Student: The target is a carrier domain-containing protein from Rhodospirillales: MENKKSVIPALIEFFHEELGVESAALAVDRSLFKSGLLQSIDFIMTVAFLEEEFVVSIPSEMREADKMDTIAQIAELIGALKP

The starting minibinder is: QRRRVRFAEEVLAKAERDLREFDDRYGDDPDLTRRQLRYLQRVIATLERFVEDAERESARRGRDDDEELERLLRLLREAKRIADKAERARRRRQ

Co-folded model of the target and the binder:
């Protein structure tokens, strides 16, 4: 069940509910971290959420804001890590 | 290939600055919404988990000078200090 959940809706819900970001600010291709919409603390929180929610282990070289700076980039990464 | 619990040094360094900026803004406004305090509490819980993972990995590998662990510990201490300060300020307003 959890492994079949779509990444994009889950991320939007997490950003809104847990990090307090307005849904209107969450376009799929919008810069999250480079733009300052989210802080580096929020990035750390996001990595934790993704690993728990989708039961994946994000490689350390991909735990950089430049590699995970949009919802679309994150969804692609998580999709590649799922079995 | 191996996966590790590790953040780029740049991410951790900026997170320390982000917490200091949060603290500076926060110190002039003793009112906190429940949402902002809950956010700090979740930051603390998340950092505690990463510290525990890093400690376990360091012990398993036999390493004792882990820059990531040291930075995670510093972040955790700062987040706790800010949360304690916020809780005291909130109680005075009630």
């Amino acid at each position: 069940m959890e492994n079949k959940k779509s990444v994009i809706p889950a991320l939007i819900e997490f950003f809104h509910e847990e990090l307090g970001v307005e849904s209107a600010a969450l376009a799929v291709d919008r810069s999250l971290f480079k733009s300052g919409l989210l802080q580096s603390i929020d990035f750390i929180m996001t990595v934790a959420f993704l690993e728990e929610e989708f039961v994946v282990s994000i490689p350390s070289e991909m735990r950089e804001a430049d590699k995970m700076d949009t919802i679309a980039q994150i969804a692609e990464l998580i999709g590649a890590l799922k079995p | 290939q191996r996966r590790r619990v590790r953040f780029a040094e740049e991410v951790l360094a900026k997170a320390e600055r982000d917490l200091r900026e949060f603290d500076d803004r926060y110190g002039d406004d003793p009112d906190l919404t429940r949402r902002q305090l809950r956010y700090l509490q979740r930051v603390i819980a998340t950092l505690e988990r990463f510290v525990e993972d890093a400690e376990r990995e360091s012990a398993r590998r036999g390493r004792d000078d882990d820059e990531e662990l040291e930075r995670l510990l510093r972040l955790l201490r700062e987040a706790k200090r800010i949360a304690d300060k916020a809780e005291r300020a909130r109680r005075r307003r009630q």

Tutor: All the structures and effects we discuss are model predictions, untested by experiment.

Student: In your opinion, do the swaps Asp18Gln and Tyr39Ala push the binder's affinity up or down?

Tutor: Far down, by prediction, so the start remains the running best. There, binder Asp18 rests against target Gln39 and hydrogen-bonds to the Ser40 backbone, while binder Tyr39 touches target Leu19 and hydrogen-bonds to Asp42. The mutant cannot be placed reliably, perhaps because both anchors are disturbed.

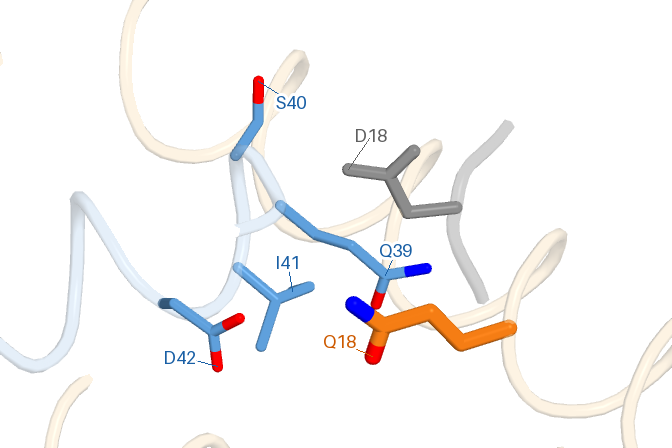
Asp18Gln overlaid on the earlier pose, with the old side chain gray, the new one orange, and target Gln39, Ser40, Ile41 and Asp42 blue. In every panel, a dashed line is a polar contact in that particular model; only those that persist from model to model count as bonds in the text.

Student: Would ordering Glu10Ala, Tyr26Met and Arg71Lys give me a better binder than I have now?

Tutor: Yes, a better predicted binder, and all three carry forward. None of these positions holds a steady contact with the target before or after, and binder Phe50 even loses touch with target Ala48. The contacts don't explain this gain.

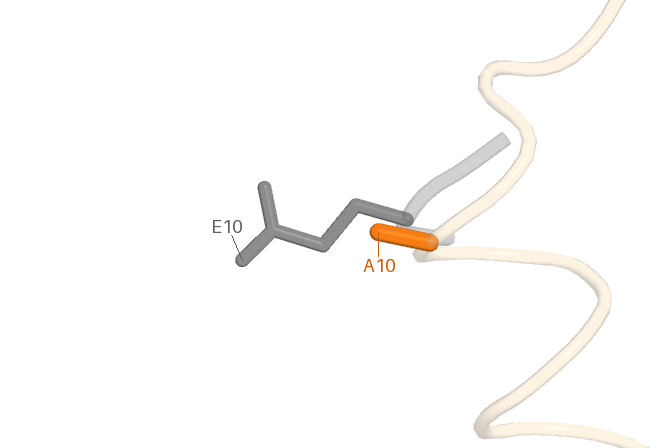
Glu10Ala, with no target residue near enough to draw.

Student: Weaker or stronger: the binder with Tyr39Ala, Thr46Leu and Ala79Phe?

Tutor: Much weaker, the model says, with no dependable bound arrangement. In the running best, binder Tyr39 and Thr46 both lean on target Met45, while Ala79, on helix 3, has no lasting contact. Alanine at 39 removes both the ring and the hydroxyl that bonds to target Asp42, a plausible part of the cause.

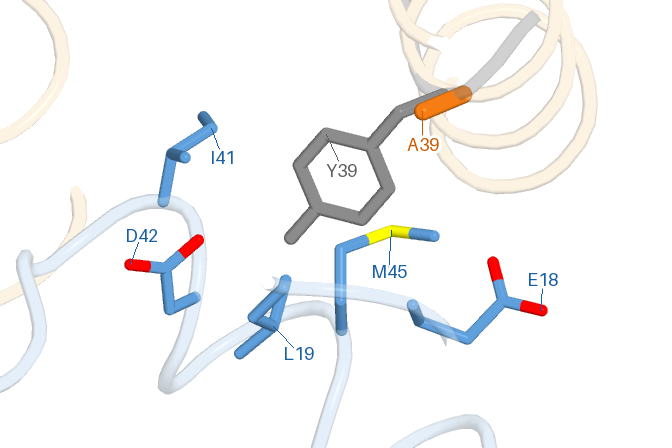
Tyr39Ala overlaid on the earlier pose, near target Leu19, Asp42 and Met45.

Student: Would Phe22Tyr with Glu70Pro be a gain or a loss for binding?

Tutor: A large predicted loss, leaving the pose uncertain. Neither original residue steadily touches the target, so contacts offer no explanation. Proline lacks the backbone hydrogen a helix needs, and inside helix 3 it may damage the binder's fold.

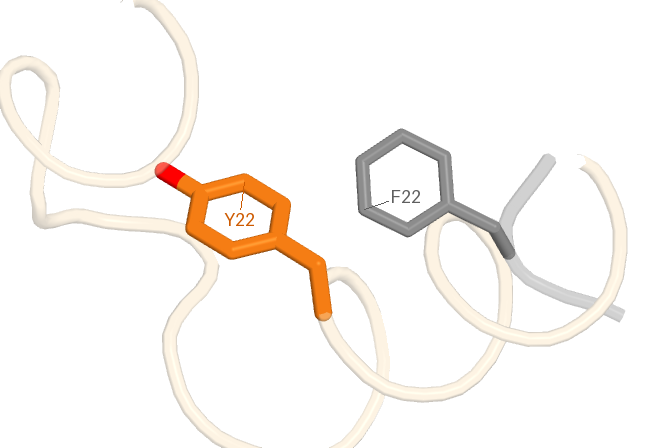
Phe22Tyr overlaid on the earlier pose, with no target residue in drawing range.

Student: Can the mutant with Leu12Ser, Ala15Asp and Leu75Met out-bind the running best?

Tutor: No, it is predicted to fall far short, and finds no convincing fit. Binder Ala15, on helix 1, sits against target Ser40 and Ile41, while Leu12 and Leu75 only graze target Ile44. Aspartate may force a charge into a tight, partly greasy spot, and serine could loosen the binder's own packing.

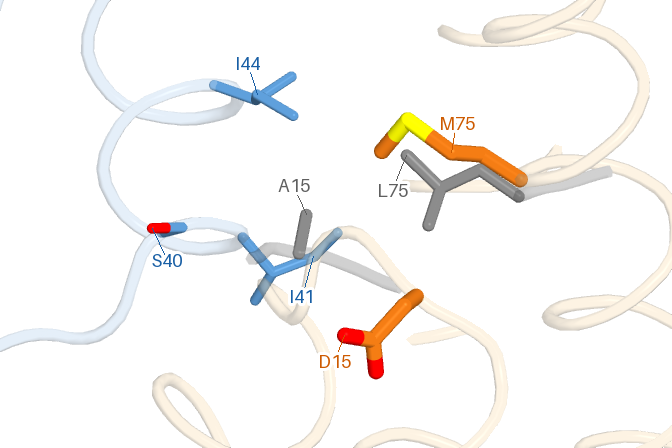
Ala15Asp and Leu75Met overlaid on the earlier pose, near target Ser40, Ile41 and Ile44.

Student: Does the mutant with Asp18Leu, Arg35Phe and Tyr39Trp represent an improvement in binding?

Tutor: No, a severe computed regression, without a trustworthy pose. Leucine's side chain cannot hydrogen-bond to the target's Ser40 backbone, and tryptophan is unlikely to reach target Asp42 as tyrosine does. Binder Arg35 lies against target Gly20. These sites may need well-placed polar groups more than hydrophobic bulk.

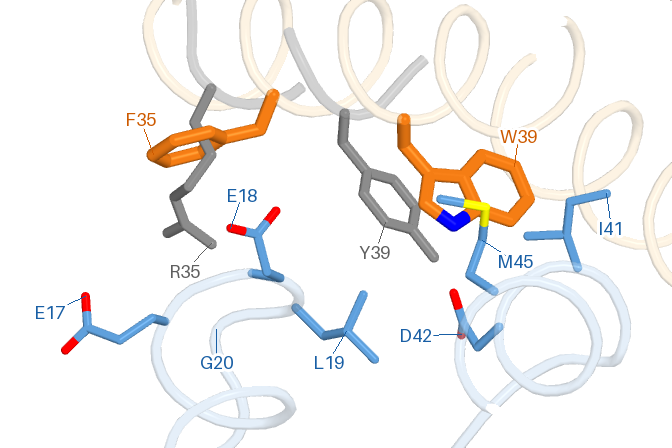
Tyr39Trp and Arg35Phe overlaid on the earlier pose, near target Leu19, Gly20 and Asp42.

Student: What is your view on Arg6Asp with Tyr39Asn: affinity up or down?

Tutor: Sharply down in the prediction, with the complex unresolved. Binder Arg6, in a loop, bonds to target Arg63 through its backbone, which aspartate could also do. I suspect the asparagine more: though polar, it looks too short to cover target Leu19 and Met45 while reaching Asp42.

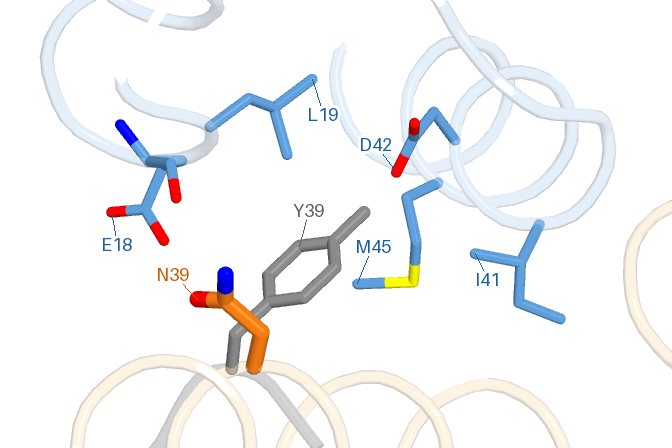
Tyr39Asn overlaid on the earlier pose, near target Leu19, Asp42 and Met45.

Student: Would I get a better binder by ordering Lys14Asp, Arg35Thr and Arg49Ile?

Tutor: No, a far worse one is expected, with no clear docking position. Binder Lys14 hydrogen-bonds to target Gln39 and touches Ser40, Arg35 meets target Gly20, and Arg49 brushes target Ala48. Removing three positive charges and adding a negative one probably suits this acidic surface poorly.

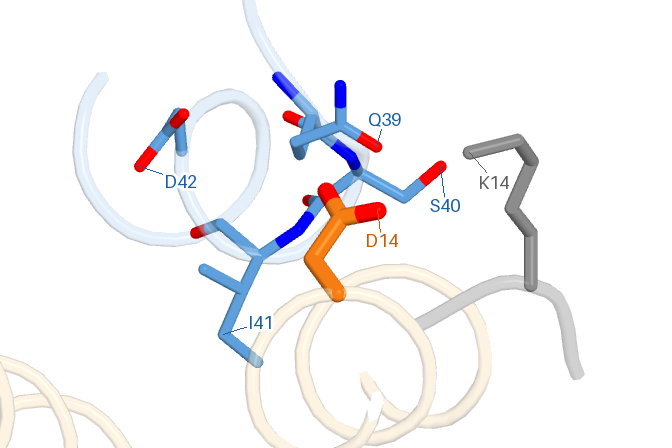
Lys14Asp overlaid on the earlier pose, near target Gln39, Ser40 and Asp42.

Student: Is the binder weaker or stronger with Phe7Ile, Ala15Phe and Tyr39Lys?

Tutor: Far weaker, as modelled, and its placement is doubtful. Binder Phe7, in the loop, covers a hydrophobic patch of target Phe43, Ile44 and Val47. Isoleucine may cover less, phenylalanine at 15 may crowd target Ser40 and Ile41, and lysine lacks tyrosine's ring. Their effects can't be separated.

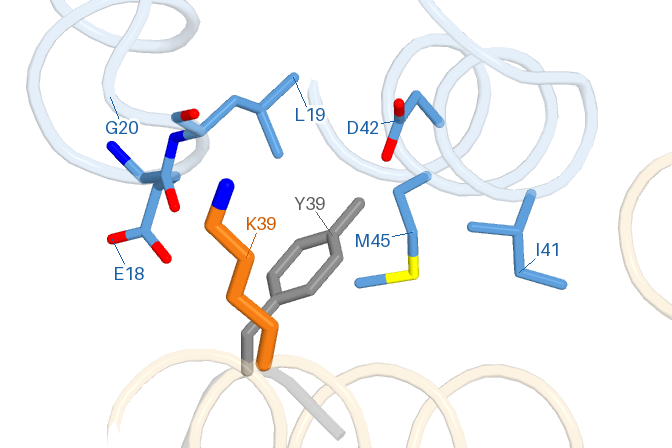
Tyr39Lys overlaid on the earlier pose, near target Glu18, Leu19 and Asp42.

Student: Gain or loss for binding: Ala8Ser, Val43Ala and Asp53Glu?

Tutor: A predicted gain, and this becomes the running best. Binder Ser8 hydrogen-bonds to target Glu64, where alanine has no steady contact. Ala43 keeps valine's contact with target Met45 but gives up Ile41, and Glu53 comes near target Glu51, a like charge. Elsewhere, binder Phe7 reaches target Arg63, Arg38 forms a salt bridge with target Glu18, and Arg42 meets target Phe14. The smaller residue at 43 might let helix 2 settle differently, but no single swap can take the credit.

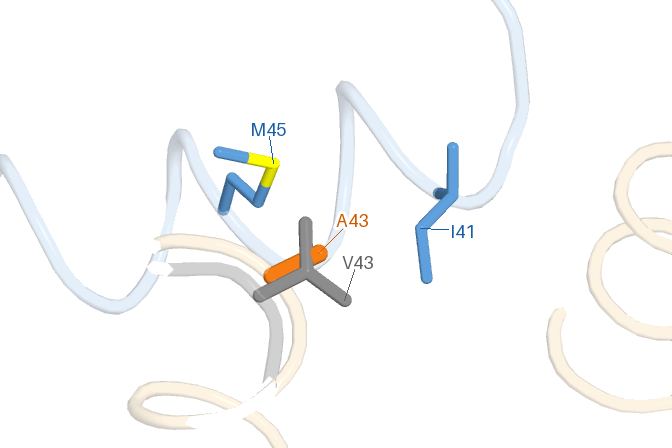
Val43Ala beside target Ile41 and Met45.

Student: Can a mutant carrying Ala15Tyr, Asp18Ser and Leu47Phe out-bind that design?

Tutor: No, its computed binding falls well short, with no settled pose. Binder Ala15 fits against target Ser40, Asp18 bonds to that residue's backbone, and Leu47 touches target Ile41. Two new rings may overfill this region, and serine may be too short to keep the bond.

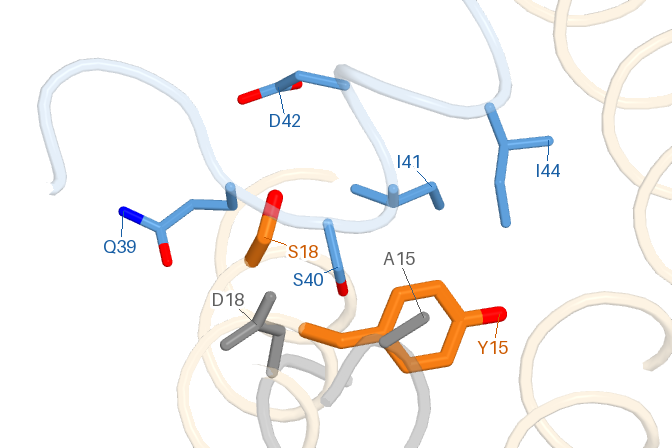
Ala15Tyr and Asp18Ser beside target Gln39, Ser40 and Ile41.

Student: Do Phe7Val, Leu47Met and Phe50Tyr amount to an improvement?

Tutor: No, a large predicted regression, and no reliable complex emerges. All three alter hydrophobic contacts: binder Phe7 on the patch around target Phe43, Leu47 on target Ile41, and Phe50 on target Ile44 and Ala48. Valine probably leaves a gap, and tyrosine's hydroxyl may lack a partner.

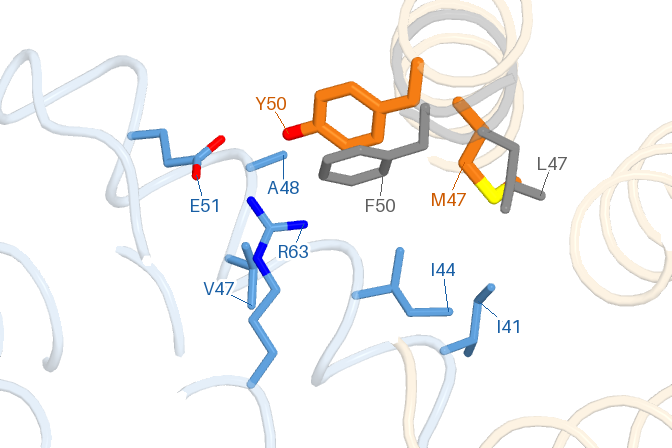
Phe50Tyr and Leu47Met overlaid on the earlier pose, near target Ile41, Ile44 and Ala48.

Student: Do you think Phe7Tyr with Tyr39Ala moves affinity up or down?

Tutor: A long way down, by prediction, though here the new contacts can be read. Binder Tyr7 keeps target Ile44 and Val47 and bonds to the Ile44 backbone, but loses Phe43 and Arg63. Ala39 retains target Leu19, losing Met45 and the Asp42 bond. Binder Lys14 and Asp18 also let go of target Gln39. New hydrogen bonds, including ones to target Ser40 and the His16 backbone, apparently don't compensate.

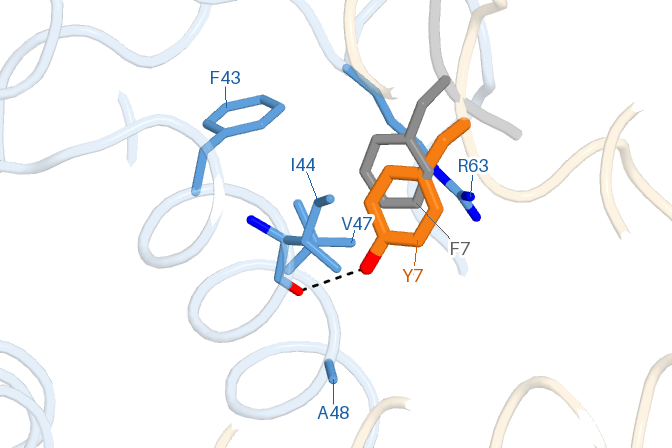
Phe7Tyr beside target Phe43, Ile44, Val47 and Arg63.

Student: Would ordering Lys14Leu with Arg42Met get me a better binder?

Tutor: No, a roughly equivalent one in the model, so neither swap is kept. Binder Leu14 loses the bond to target Gln39 and only skims Ser40. Met42 still lies against target Glu18 and Met45, without the salt bridge or the Phe14 contact. Binder Leu47 leaves target Ile41 and Arg49 loses its bridge to target Glu52, but Asp18 gains a bond to the target's Ile41 backbone. That bond and methionine's packing may offset the losses.

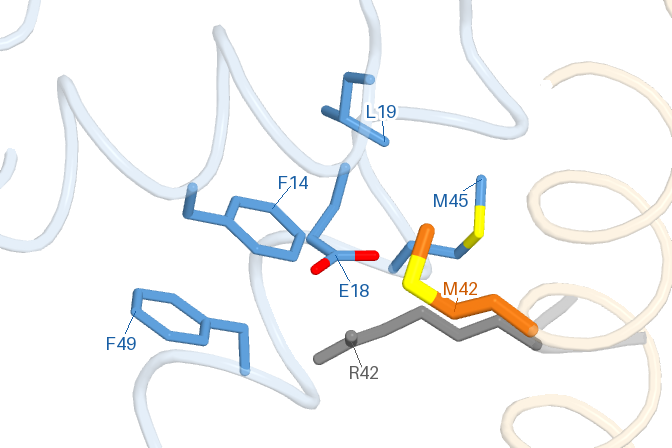
Arg42Met beside target Phe14, Glu18 and Met45.

Student: Weaker or stronger with Tyr39Asn and Phe50Thr?

Tutor: Much weaker is the prediction, with no credible placement. Helix 2 gives up two rings, one over target Leu19 and Met45, the other over target Ile44 and Ala48. Small polar side chains probably cannot cover that greasy surface.

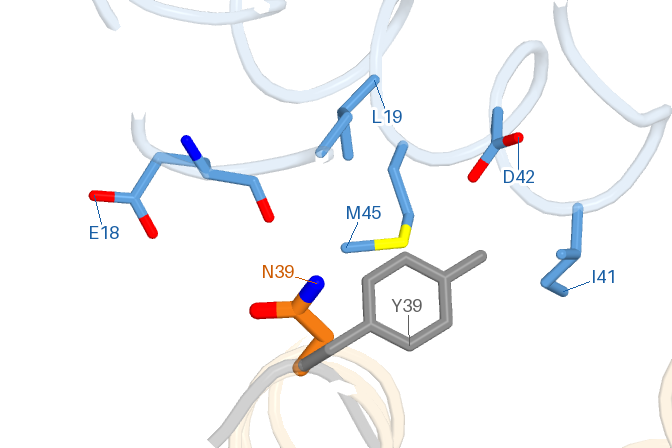
Tyr39Asn overlaid on the earlier pose, near target Leu19, Asp42 and Met45.

Student: Would Phe7Ala, Arg35Asp and Arg42Val bring a gain or a loss?

Tutor: A heavy computed loss, and the binding mode is unclear. Alanine strips the ring from the patch around target Phe43. Aspartate puts a negative charge where binder Arg35 grazes target Glu17, and valine cannot form Arg42's salt bridge with target Glu18. Since methionine at 42 appears tolerable, the missing bridge alone is an unlikely explanation.

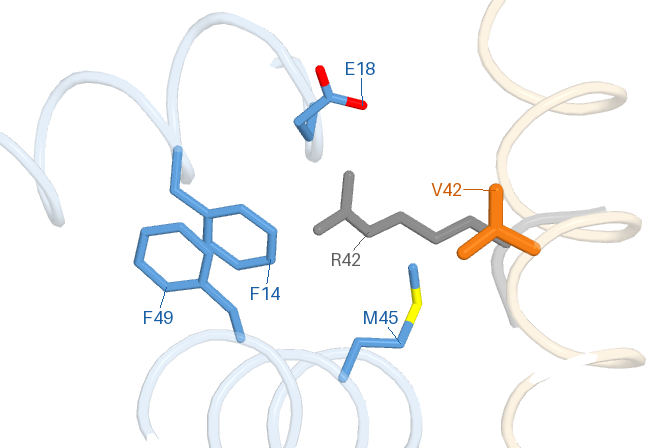
Arg42Val overlaid on the earlier pose, near target Phe14, Glu18 and Met45.

Student: Can the mutant with Val11Ile and Lys14Ala out-bind the running best?

Tutor: Yes, it is predicted to, and both swaps are kept. Binder Ile11 touches target Phe43 and Ile44 as valine does, perhaps filling the space better with its extra carbon. Ala14 loses the bond to target Gln39 and hardly reaches Ser40. Binder Leu47 leaves target Ile41, while Asp18 now touches that residue and bonds to its backbone, and Arg35 bonds to the target's His16 backbone. Either swap, or both, could be responsible.

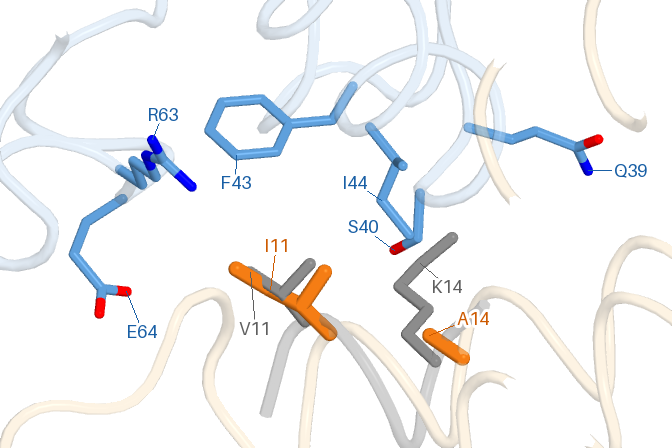
Val11Ile and Lys14Ala beside target Gln39, Ser40, Phe43 and Ile44.

Student: On this design, does Asp18Gln with Tyr39Ala improve binding?

Tutor: No, the model shows a steep regression and cannot seat the binder with confidence. Binder Asp18 now bonds to the backbones of target Ser40 and Ile41, an arrangement that longer, neutral glutamine may not reproduce. Alanine again removes the side chain spanning target Leu19, Met45 and Asp42.

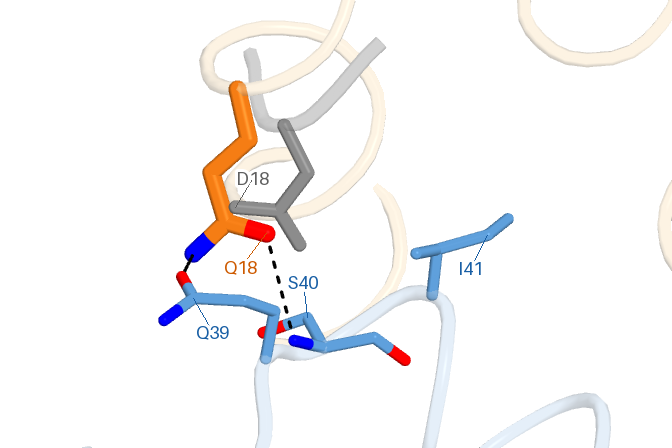
Asp18Gln beside target Gln39, Ser40 and Ile41.

Student: I'd like your opinion on Tyr39Ala with Thr46Ala: does affinity go up or down?

Tutor: Far down, as computed, so neither is kept. Binder Ala39 loses the bond to target Asp42 and merely brushes Glu18 and Met45. Thr46 nestles among target Ile44, Met45 and Ala48, whereas alanine scarcely reaches Ala48. Binder Phe50 gains target Val47, but Arg35 loses target His16, and Arg42 loses target Phe14 and Met45. Trimming both residues seems to hollow out helix 2's binding face.

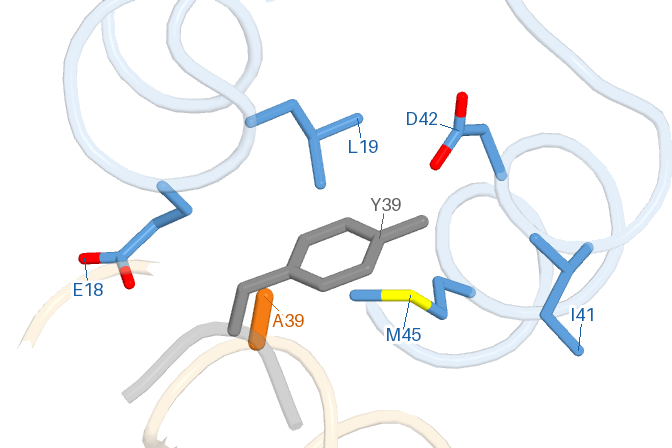
Tyr39Ala beside target Glu18, Leu19, Asp42 and Met45.

Student: Which design is best overall?

Tutor: The one combining Ala8Ser, Glu10Ala, Val11Ile, Lys14Ala, Tyr26Met, Val43Ala, Asp53Glu and Arg71Lys. It is predicted to bind far better than the start, with a confidently modelled interface.

Its sequence is: QRRRVRFSEAILAAAERDLREFDDRMGDDPDLTRRQLRYLQRAIATLERFVEEAERESARRGRDDDEELEKLLRLLREAKRIADKAERARRRRQ

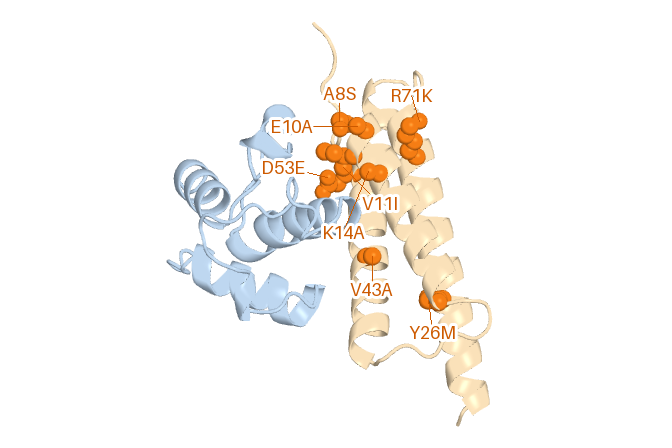
The final complex, with the target pale blue, the binder pale orange, and side chains that differ from the start as orange spheres.

Student: What does this target want from a binder?

Tutor: The predictions favor close, mostly hydrophobic cover of the target helix running from Ile41 to Ala48. The binder supplies rings at Phe7 and Phe50, branched side chains at Ile11 and Thr46, and small ones at Ala15 and Ala43.

They also favor two polar anchors: the short carboxylate of binder Asp18 against the target's Ser40 and Ile41 backbone, and binder Tyr39, with its ring on target Leu19 and Met45 and its hydroxyl at Asp42. Around the edge, binder arginines 35, 38, 42 and 49 complement target Glu17, Glu18, Glu51 and Glu52, although position 42 seems to accept methionine, and position 14 need not be lysine.

The predictions argue against replacing Tyr39, Asp18 or either interface phenylalanine, putting bulk or charge at 15, trading basic interface residues for acidic ones, and placing proline inside a helix. Every mutant combines swaps, so each of these preferences remains an inference.